# Editing a minibinder against a rhodanese-like protein

The target was the rhodanese-like domain-containing protein from Ilyomonas limi.

Target sequence: MRPAITKQEVQLLQQTNASVKMVDIRAIEEYEKQHIPRVMNIPAEHLNDNLIVFDREDIIVCICTHGKERSQQAAELLYHQGFKNTFYLLGGTAGWLNQETPLAKASTDISLLHLEAAMNNREN

Starting binder sequence: SEKSVEEYFEEFNELLKEYGVYQDGESILLRVRIAAIQQNEDYSPEEKEELIEETEEQLEELQ

Predicted structure:
Amino acid sequence: MRPAITKQEVQLLQQTNASVKMVDIRAIEEYEKQHIPRVMNIPAEHLNDNLIVFDREDIIVCICTHGKERSQQAAELLYHQGFKNTFYLLGGTAGWLNQETPLAKASTDISLLHLEAAMNNREN
Amino acid sequence: SEKSVEEYFEEFNELLKEYGVYQDGESILLRVRIAAIQQNEDYSPEEKEELIEETEEQLEELQ
Repeated sequence: MRPAITKQEVQLLQQTNASVKMVDIRAIEEYEKQHIPRVMNIPAEHLNDNLIVFDREDIIVCICTHGKERSQQAAELLYHQGFKNTFYLLGGTAGWLNQETPLAKASTDISLLHLEAAMNNREN
Repeated sequence: SEKSVEEYFEEFNELLKEYGVYQDGESILLRVRIAAIQQNEDYSPEEKEELIEETEEQLEELQ
């Protein structure tokens, strides 16, 4: 199962020499209503027909509205096609535009407690 | 540790050049996650150390 990546992690990758390709896999109608600026749109059903846009060393970030099954399945598809650095955006388009900062799943018990404490401090 | 965010980026870029990332995308994610934790000003030094240790354990399990 391909892991999620956060907005902060994507932004850090964009500061490196890595090739980062963000792709919105939603239908064009959803994309046109609201999307992350400068992110390309390749609807999921057309990914196999558009693999030429990706290089094997690309870090590919699949994006849907909320960062759930659709983008995870798109990342799995690209992974099985040989793009081994494929992830999906945690929180999707909605999360990116609201700037939420969730931490990785494997550290979540302690990380969630610390994140809640930090958010409470900000409200004060 | 005392490694700066810039030092993490330099190591990351060297790993990309030497080994590539296409064989183990989970390790690249975990390395970026360490940099994100270091950069997060909402965490105390103790929180950063704990989160980084857990992330490094996950990275070691991929070996």

All structures and effects on binding here are computational predictions, not measurements.

Candidate 1. R33M in helix 2, together with E47Q in helix 3, was predicted to diminish binding. Binder R33 had formed a salt bridge with target E9, whereas E47 had no consistent partner on the target. The variant could not be placed reliably. Losing the arginine's pairing was the likelier cause, though the two edits were not separated. The starting design remained the running best.

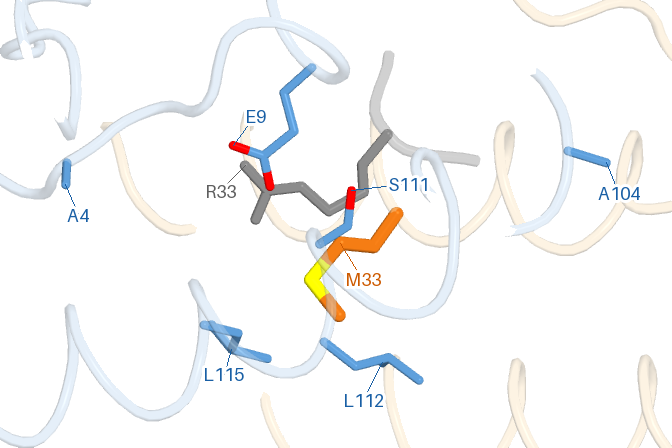
R33M with target residues including A4 and E9, showing the old side chain in gray, the new one in orange and the target's residues in blue. The close-ups each come from a single predicted structure, whose polar contacts are dashed; the text follows the consensus of the predictions, so the two can differ.

Candidate 2. G20S in helix 1 and Y22F in the following loop were predicted to be beneficial, and both were carried forward. Neither position held a steady target contact before or after. However, the binder shifted, and its R33 gained a hydrogen bond to the backbone of target A4. The benefit may have come indirectly, from how this turn positioned the helices.

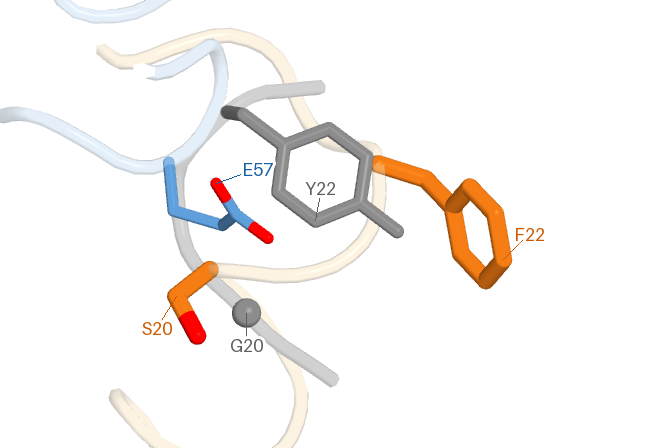
G20S and Y22F, shown with target E57.

Candidate 3. With K17M in helix 1, the design was predicted to bind worse than the running best, so the lysine stayed. It had only grazed target N17, and the methionine variant had no dependable binding pose. So faint a contact did little to explain the loss.

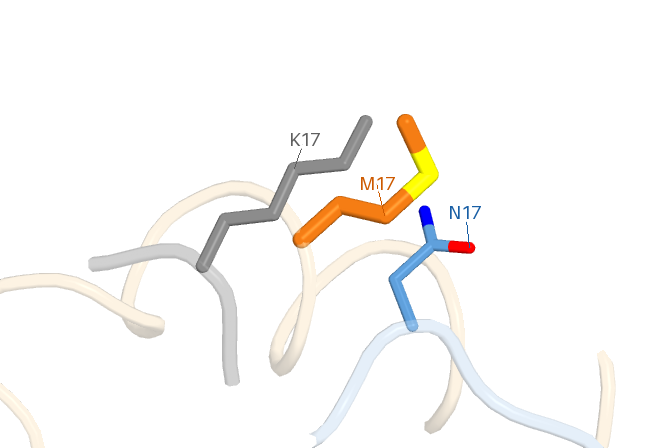
K17M beside target N17.

Candidate 4. N13K in helix 1 was predicted to boost binding greatly and gave a new running best. The asparagine had rested against target T16 and hydrogen-bonded to the backbone of target N17, while the lysine kept only the T16 contact. The contacts did not explain the gain, but they suggested that the asparagine's hydrogen bond was dispensable.

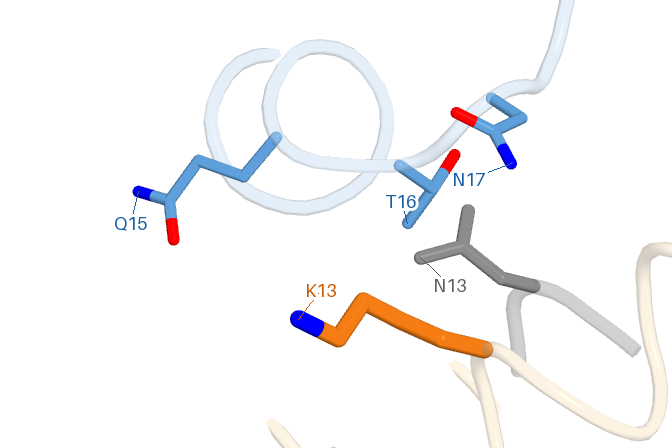
N13K with target Q15, T16 and N17.

Candidate 5. Pairing V21K in helix 1 with S27E in helix 2 was predicted to be advantageous, and both edits were kept. Binder position 21 gave up its packing against target E57, and position 27 had no steady contact either way. Elsewhere, binder Y19 settled against target A18 and I59 and hydrogen-bonded to the backbone of target S19. Binder F12 and L16 lost their packing with target L13 and T16, respectively, and the binder's G25 backbone lost a hydrogen bond to target N85. Engaging the tyrosine plausibly outweighed those losses, although neither edit could be credited alone.

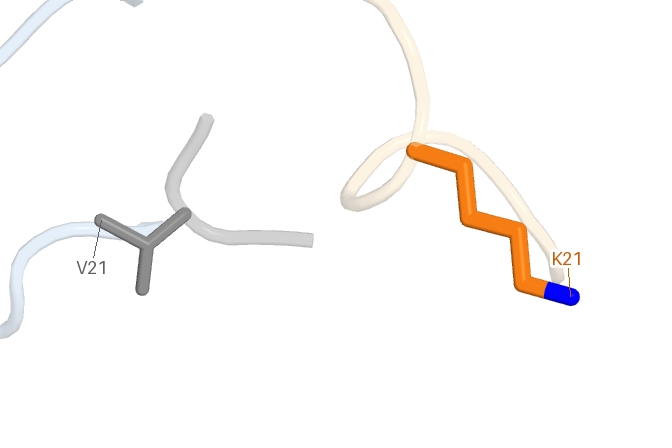
V21K, with no target residue near enough to be drawn.

Candidate 6. V32R in helix 2 was predicted to be highly damaging and was dropped. The valine had nestled against target E9, L12 and L13, and no convincing pose emerged with arginine. Although arginine could in principle pair with that glutamate, a long, charged side chain probably fitted poorly against the two leucines.

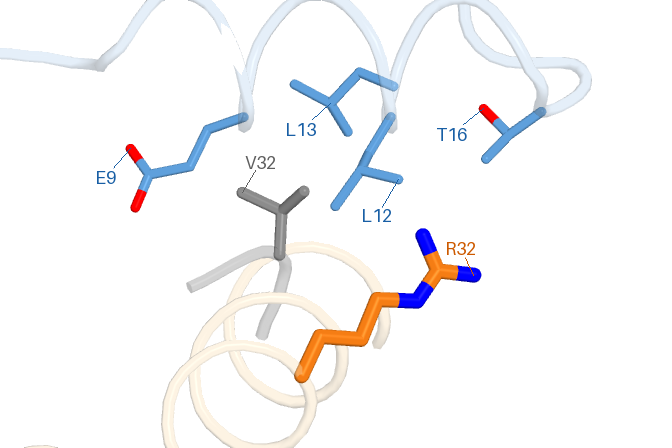
V32R among target E9, L12, L13 and T16.

Candidate 7. I28K, also in helix 2, was predicted to diminish binding sharply. The isoleucine had packed against target L13, I59 and N85, while the lysine variant's placement was uncertain. Burying a charge beside leucine and isoleucine means stripping away its water with little compensation, a likely reason for the loss. The running best kept I28.

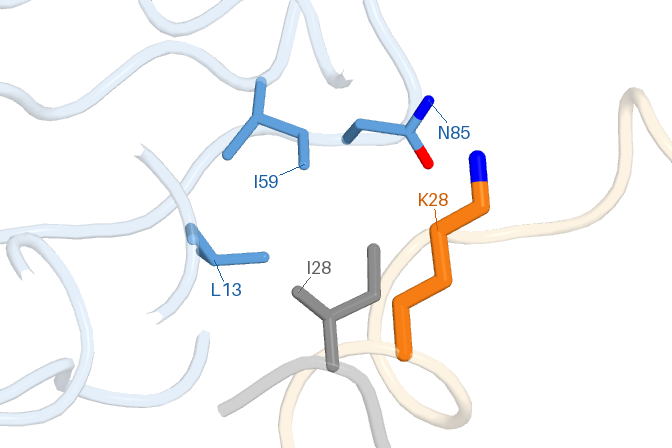
I28K with target L13, I59 and N85.

Candidate 8. The helix 1 edit F12S was predicted to be strongly deleterious and was discarded. The phenylalanine had lain against target T16, but serine made no lasting contact. The binder moved, bringing its F9 onto target T16 and its D24 into packing and hydrogen bonding with target Y79. Meanwhile, binder Y19 lost its packing with target A18 and its hydrogen bonds to the backbones of target S19 and E57. The bulky ring at position 12 may therefore have supported the orientation that let the tyrosine engage.

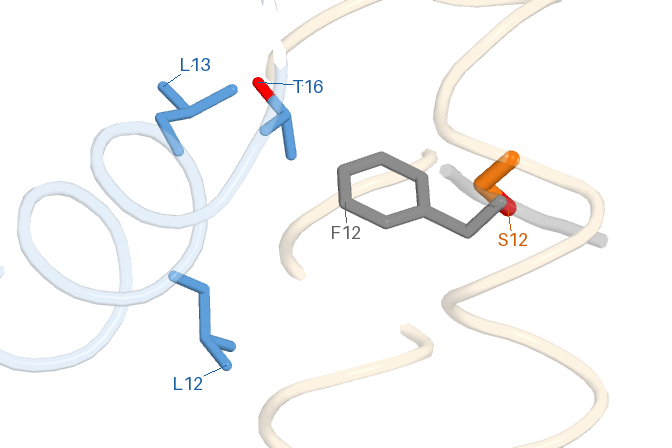
F12S with target L12, L13 and T16.

Candidate 9. A design carrying Y19A in helix 1 and G25T in helix 2 was predicted to bind much worse, and neither edit was retained. Binder Y19 had packed against target A18, E57 and I59 while hydrogen-bonding to the target backbone at S19 and E57. Binder G25 had just brushed target R2, K84, N85 and F87. The variant gave no trustworthy pose. Removing the tyrosine's ring and hydroxyl, crowding the glycine site, or both could have been responsible.

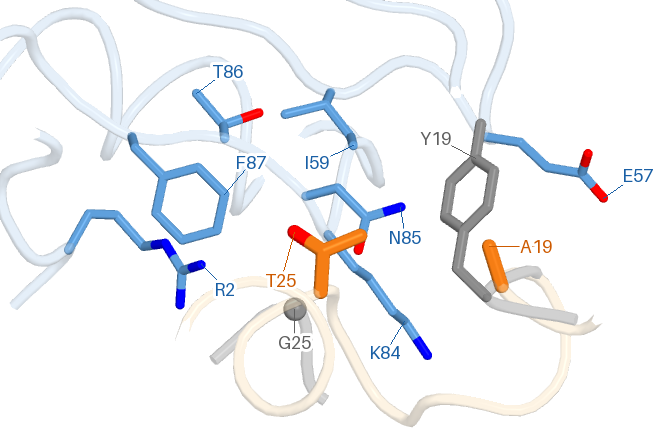
Y19A and G25T with target residues including E57, I59, N85 and F87.

Candidate 10. Q38R in helix 2 was predicted to boost binding and joined the running best. Neither glutamine nor arginine contacted the target consistently. Binder L16 regained its packing against target T16, however, and binder Q39 did the same against target L12. The effect seemed indirect, and the contacts did not reveal how the arginine produced it.

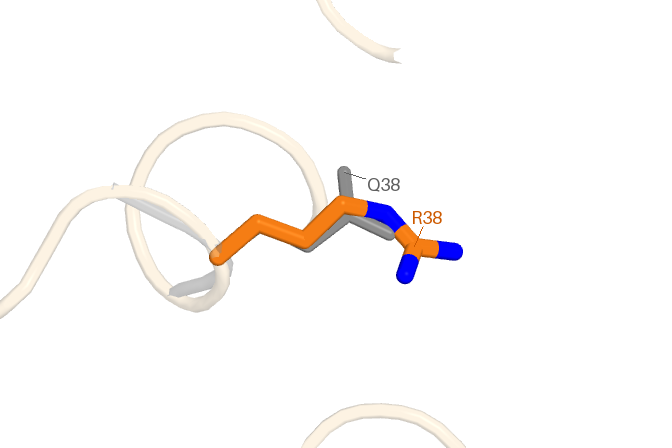
Q38R, with no target residue within drawing distance.

Candidate 11. Next door in helix 2, Q39H was predicted to be neutral. Histidine leaned on target L12 just as glutamine had, suggesting that this contact did not depend on the amide group. The running best stayed as it was.

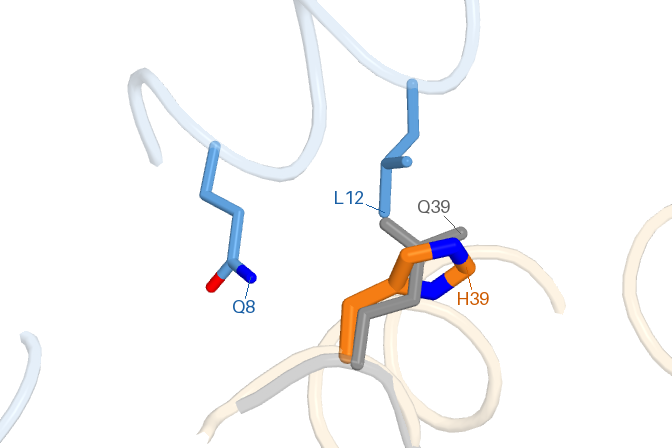
Q39H near target Q8 and L12.

Candidate 12. Together, E26D and I28D in helix 2 were predicted to be severely damaging and were set aside. Binder E26 had formed a salt bridge with target R2, and binder I28 had sat against target L13, I59 and N85. The variant could not be positioned with confidence. Aspartate at 26 preserved the charge but shortened its reach, while aspartate at 28 put a charge into a largely nonpolar site. The latter echoed I28K and may have sufficed, leaving the effect of E26D alone unknown.

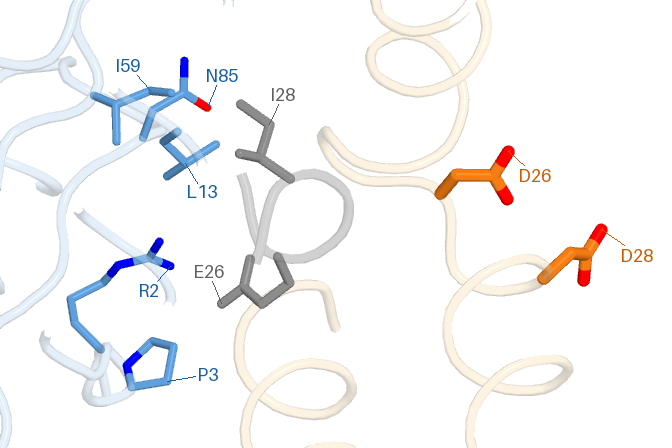
E26D and I28D with target R2, P3, L13, I59 and N85.

Candidate 13. A36I in helix 2 was predicted to diminish binding substantially, so alanine was retained. The alanine had touched target Q8 and hydrogen-bonded to it through the binder backbone. Isoleucine packed against target Q8 and E9 but lacked that bond. Binder R33 also lost its hydrogen bond to the backbone of target A4, and binder Q39 came away from target L12. The larger, branched side chain probably kept this stretch of helix from approaching closely.

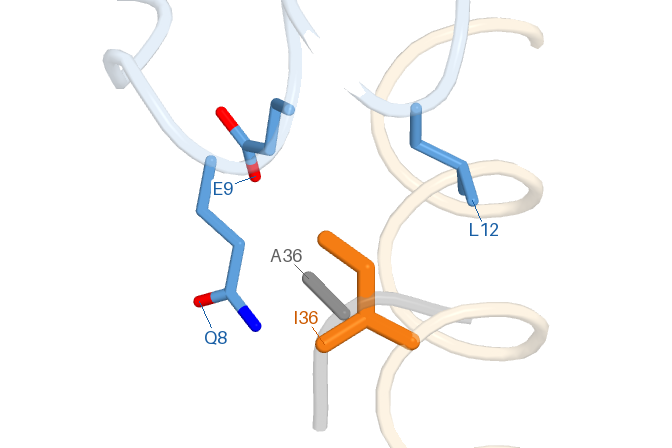
A36I with target Q8, E9 and L12.

Candidate 14. Combining F9M in helix 1 with G25V in helix 2 was predicted to be very deleterious, and both were dropped. Binder F9 had covered target L12 and Q15, whereas methionine reached only L12. Valine packed against target I59, N85 and F87, a region that glycine had merely skimmed. In the altered pose, binder E26 met target P3 and F87, and binder L29 met target E9. Yet binder Y19 lost its packing with target A18 and its bonds to the target backbone at S19 and E57. As with F12S, new contacts apparently failed to make up for dislodging the tyrosine, though either edit could have caused the move.

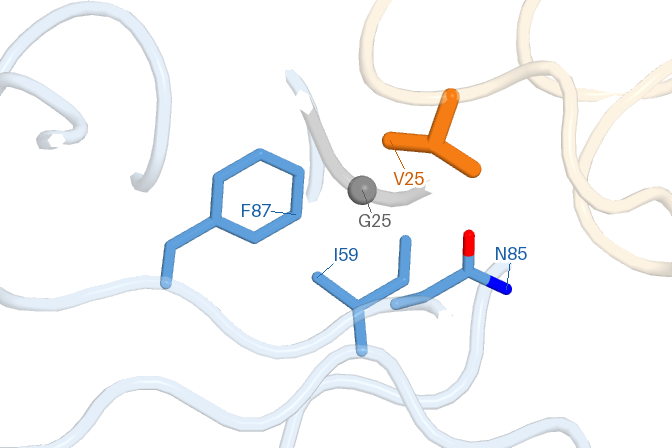
G25V with target I59, N85 and F87.

Candidate 15. Q39F in helix 2 was predicted to be tolerated, with no clear change, so glutamine stayed. Phenylalanine preserved the contact with target L12, as histidine had. Even a distinctly hydrophobic ring seemed to gain nothing from that leucine at this position.

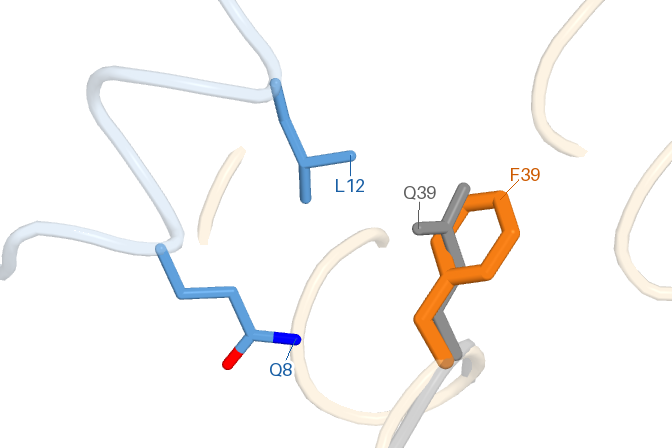
Q39F alongside target Q8 and L12.

Candidate 16. With A35L in helix 2, the design was predicted to bind worse and was not adopted. Both alanine and leucine made only glancing contact with target L12. The binder shifted so that its F9 reached target T16 and its F12 reached target L13. In exchange, binder Y19 lost its packing with target I59 and its bond to the backbone of target S19, and the binder's F22 backbone lost a hydrogen bond to target K84. The added bulk appeared to disturb the fit without adding useful packing of its own.

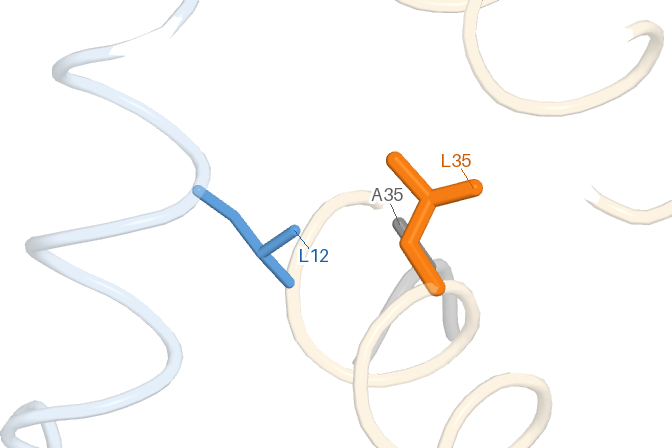
A35L next to target L12.

Candidate 17. R33K in helix 2 was predicted to be highly deleterious, and the arginine stayed. It had packed against target E9, formed a salt bridge with it and hydrogen-bonded to the backbone of target A4. The lysine variant had no well-defined pose despite keeping the positive charge. Arginine's longer reach and broad guanidinium group were probably needed to serve both partners, a reading also compatible with the candidate containing R33M.

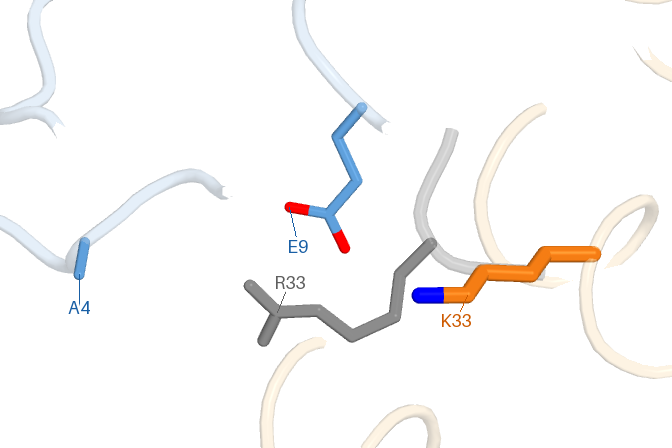
R33K with target A4 and E9.

Candidate 18. I28T in helix 2 was predicted to diminish binding, leaving the running best unchanged. Threonine still packed against target I59 and replaced packing against target N85 with a hydrogen bond, but it no longer reached target L13. Binder Q39 also lost contact with target L12. The penalty was milder than in the candidates with lysine or aspartate here, suggesting that a small, uncharged, branched residue could partly stand in for isoleucine.

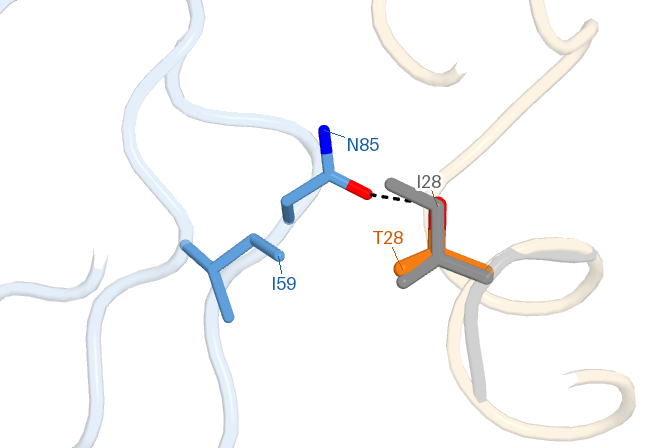
I28T with target I59 and N85.

The best design overall was candidate 10, which carried N13K, G20S, V21K, Y22F, S27E and Q38R. It was predicted to bind far better than the starting design, and its interface was modelled with confidence.

Final binder sequence: SEKSVEEYFEEFKELLKEYSKFQDGEEILLRVRIAAIRQNEDYSPEEKEELIEETEEQLEELQ

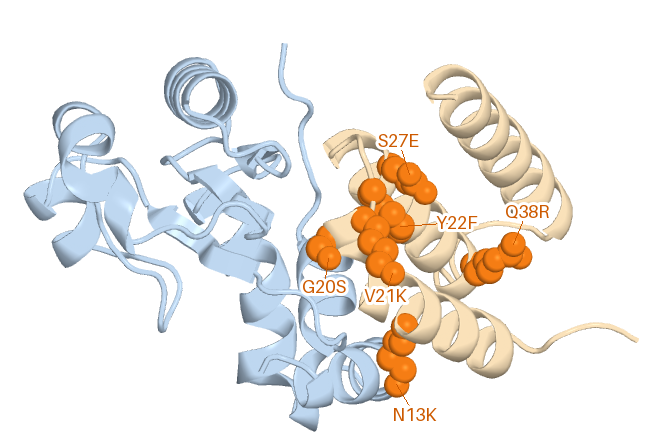
The whole final complex, with the target in pale blue, the binder in pale orange and side chains that differ from the start as orange spheres.

For this target, the predictions favored a nonpolar face on helix 2 with polar anchors on either side. Binder I28, L29 and V32 covered a patch that included target P3, I5, L12, L13, I59 and F87, although L29 was never varied. On one side, binder E26 paired with target R2. On the other, binder position 33 favored arginine specifically, linking target E9 and the A4 backbone, and a small alanine at binder position 36 sat close to target Q8.

On helix 1, the favored arrangement placed binder F9 and F12 against target L12, Q15 and T16, with lysines at binder positions 13 and 17. Binder Y19 combined aromatic packing with hydrogen bonds to the target backbone, and losing those contacts repeatedly accompanied weaker predicted binding. The evidence for binder F9, Y19 and G25 was less direct, since each was edited only as part of a pair.

The predictions argued against charges at binder positions 28 and 32, a small polar residue at 12, and extra bulk at 35, 36 and possibly 25. Position 39 accepted glutamine, histidine or phenylalanine about equally. Apart from N13K, the predicted gains came from new side chains with no steady target contact, so the favored approach was to preserve the central packing and its anchors while varying the positions around them.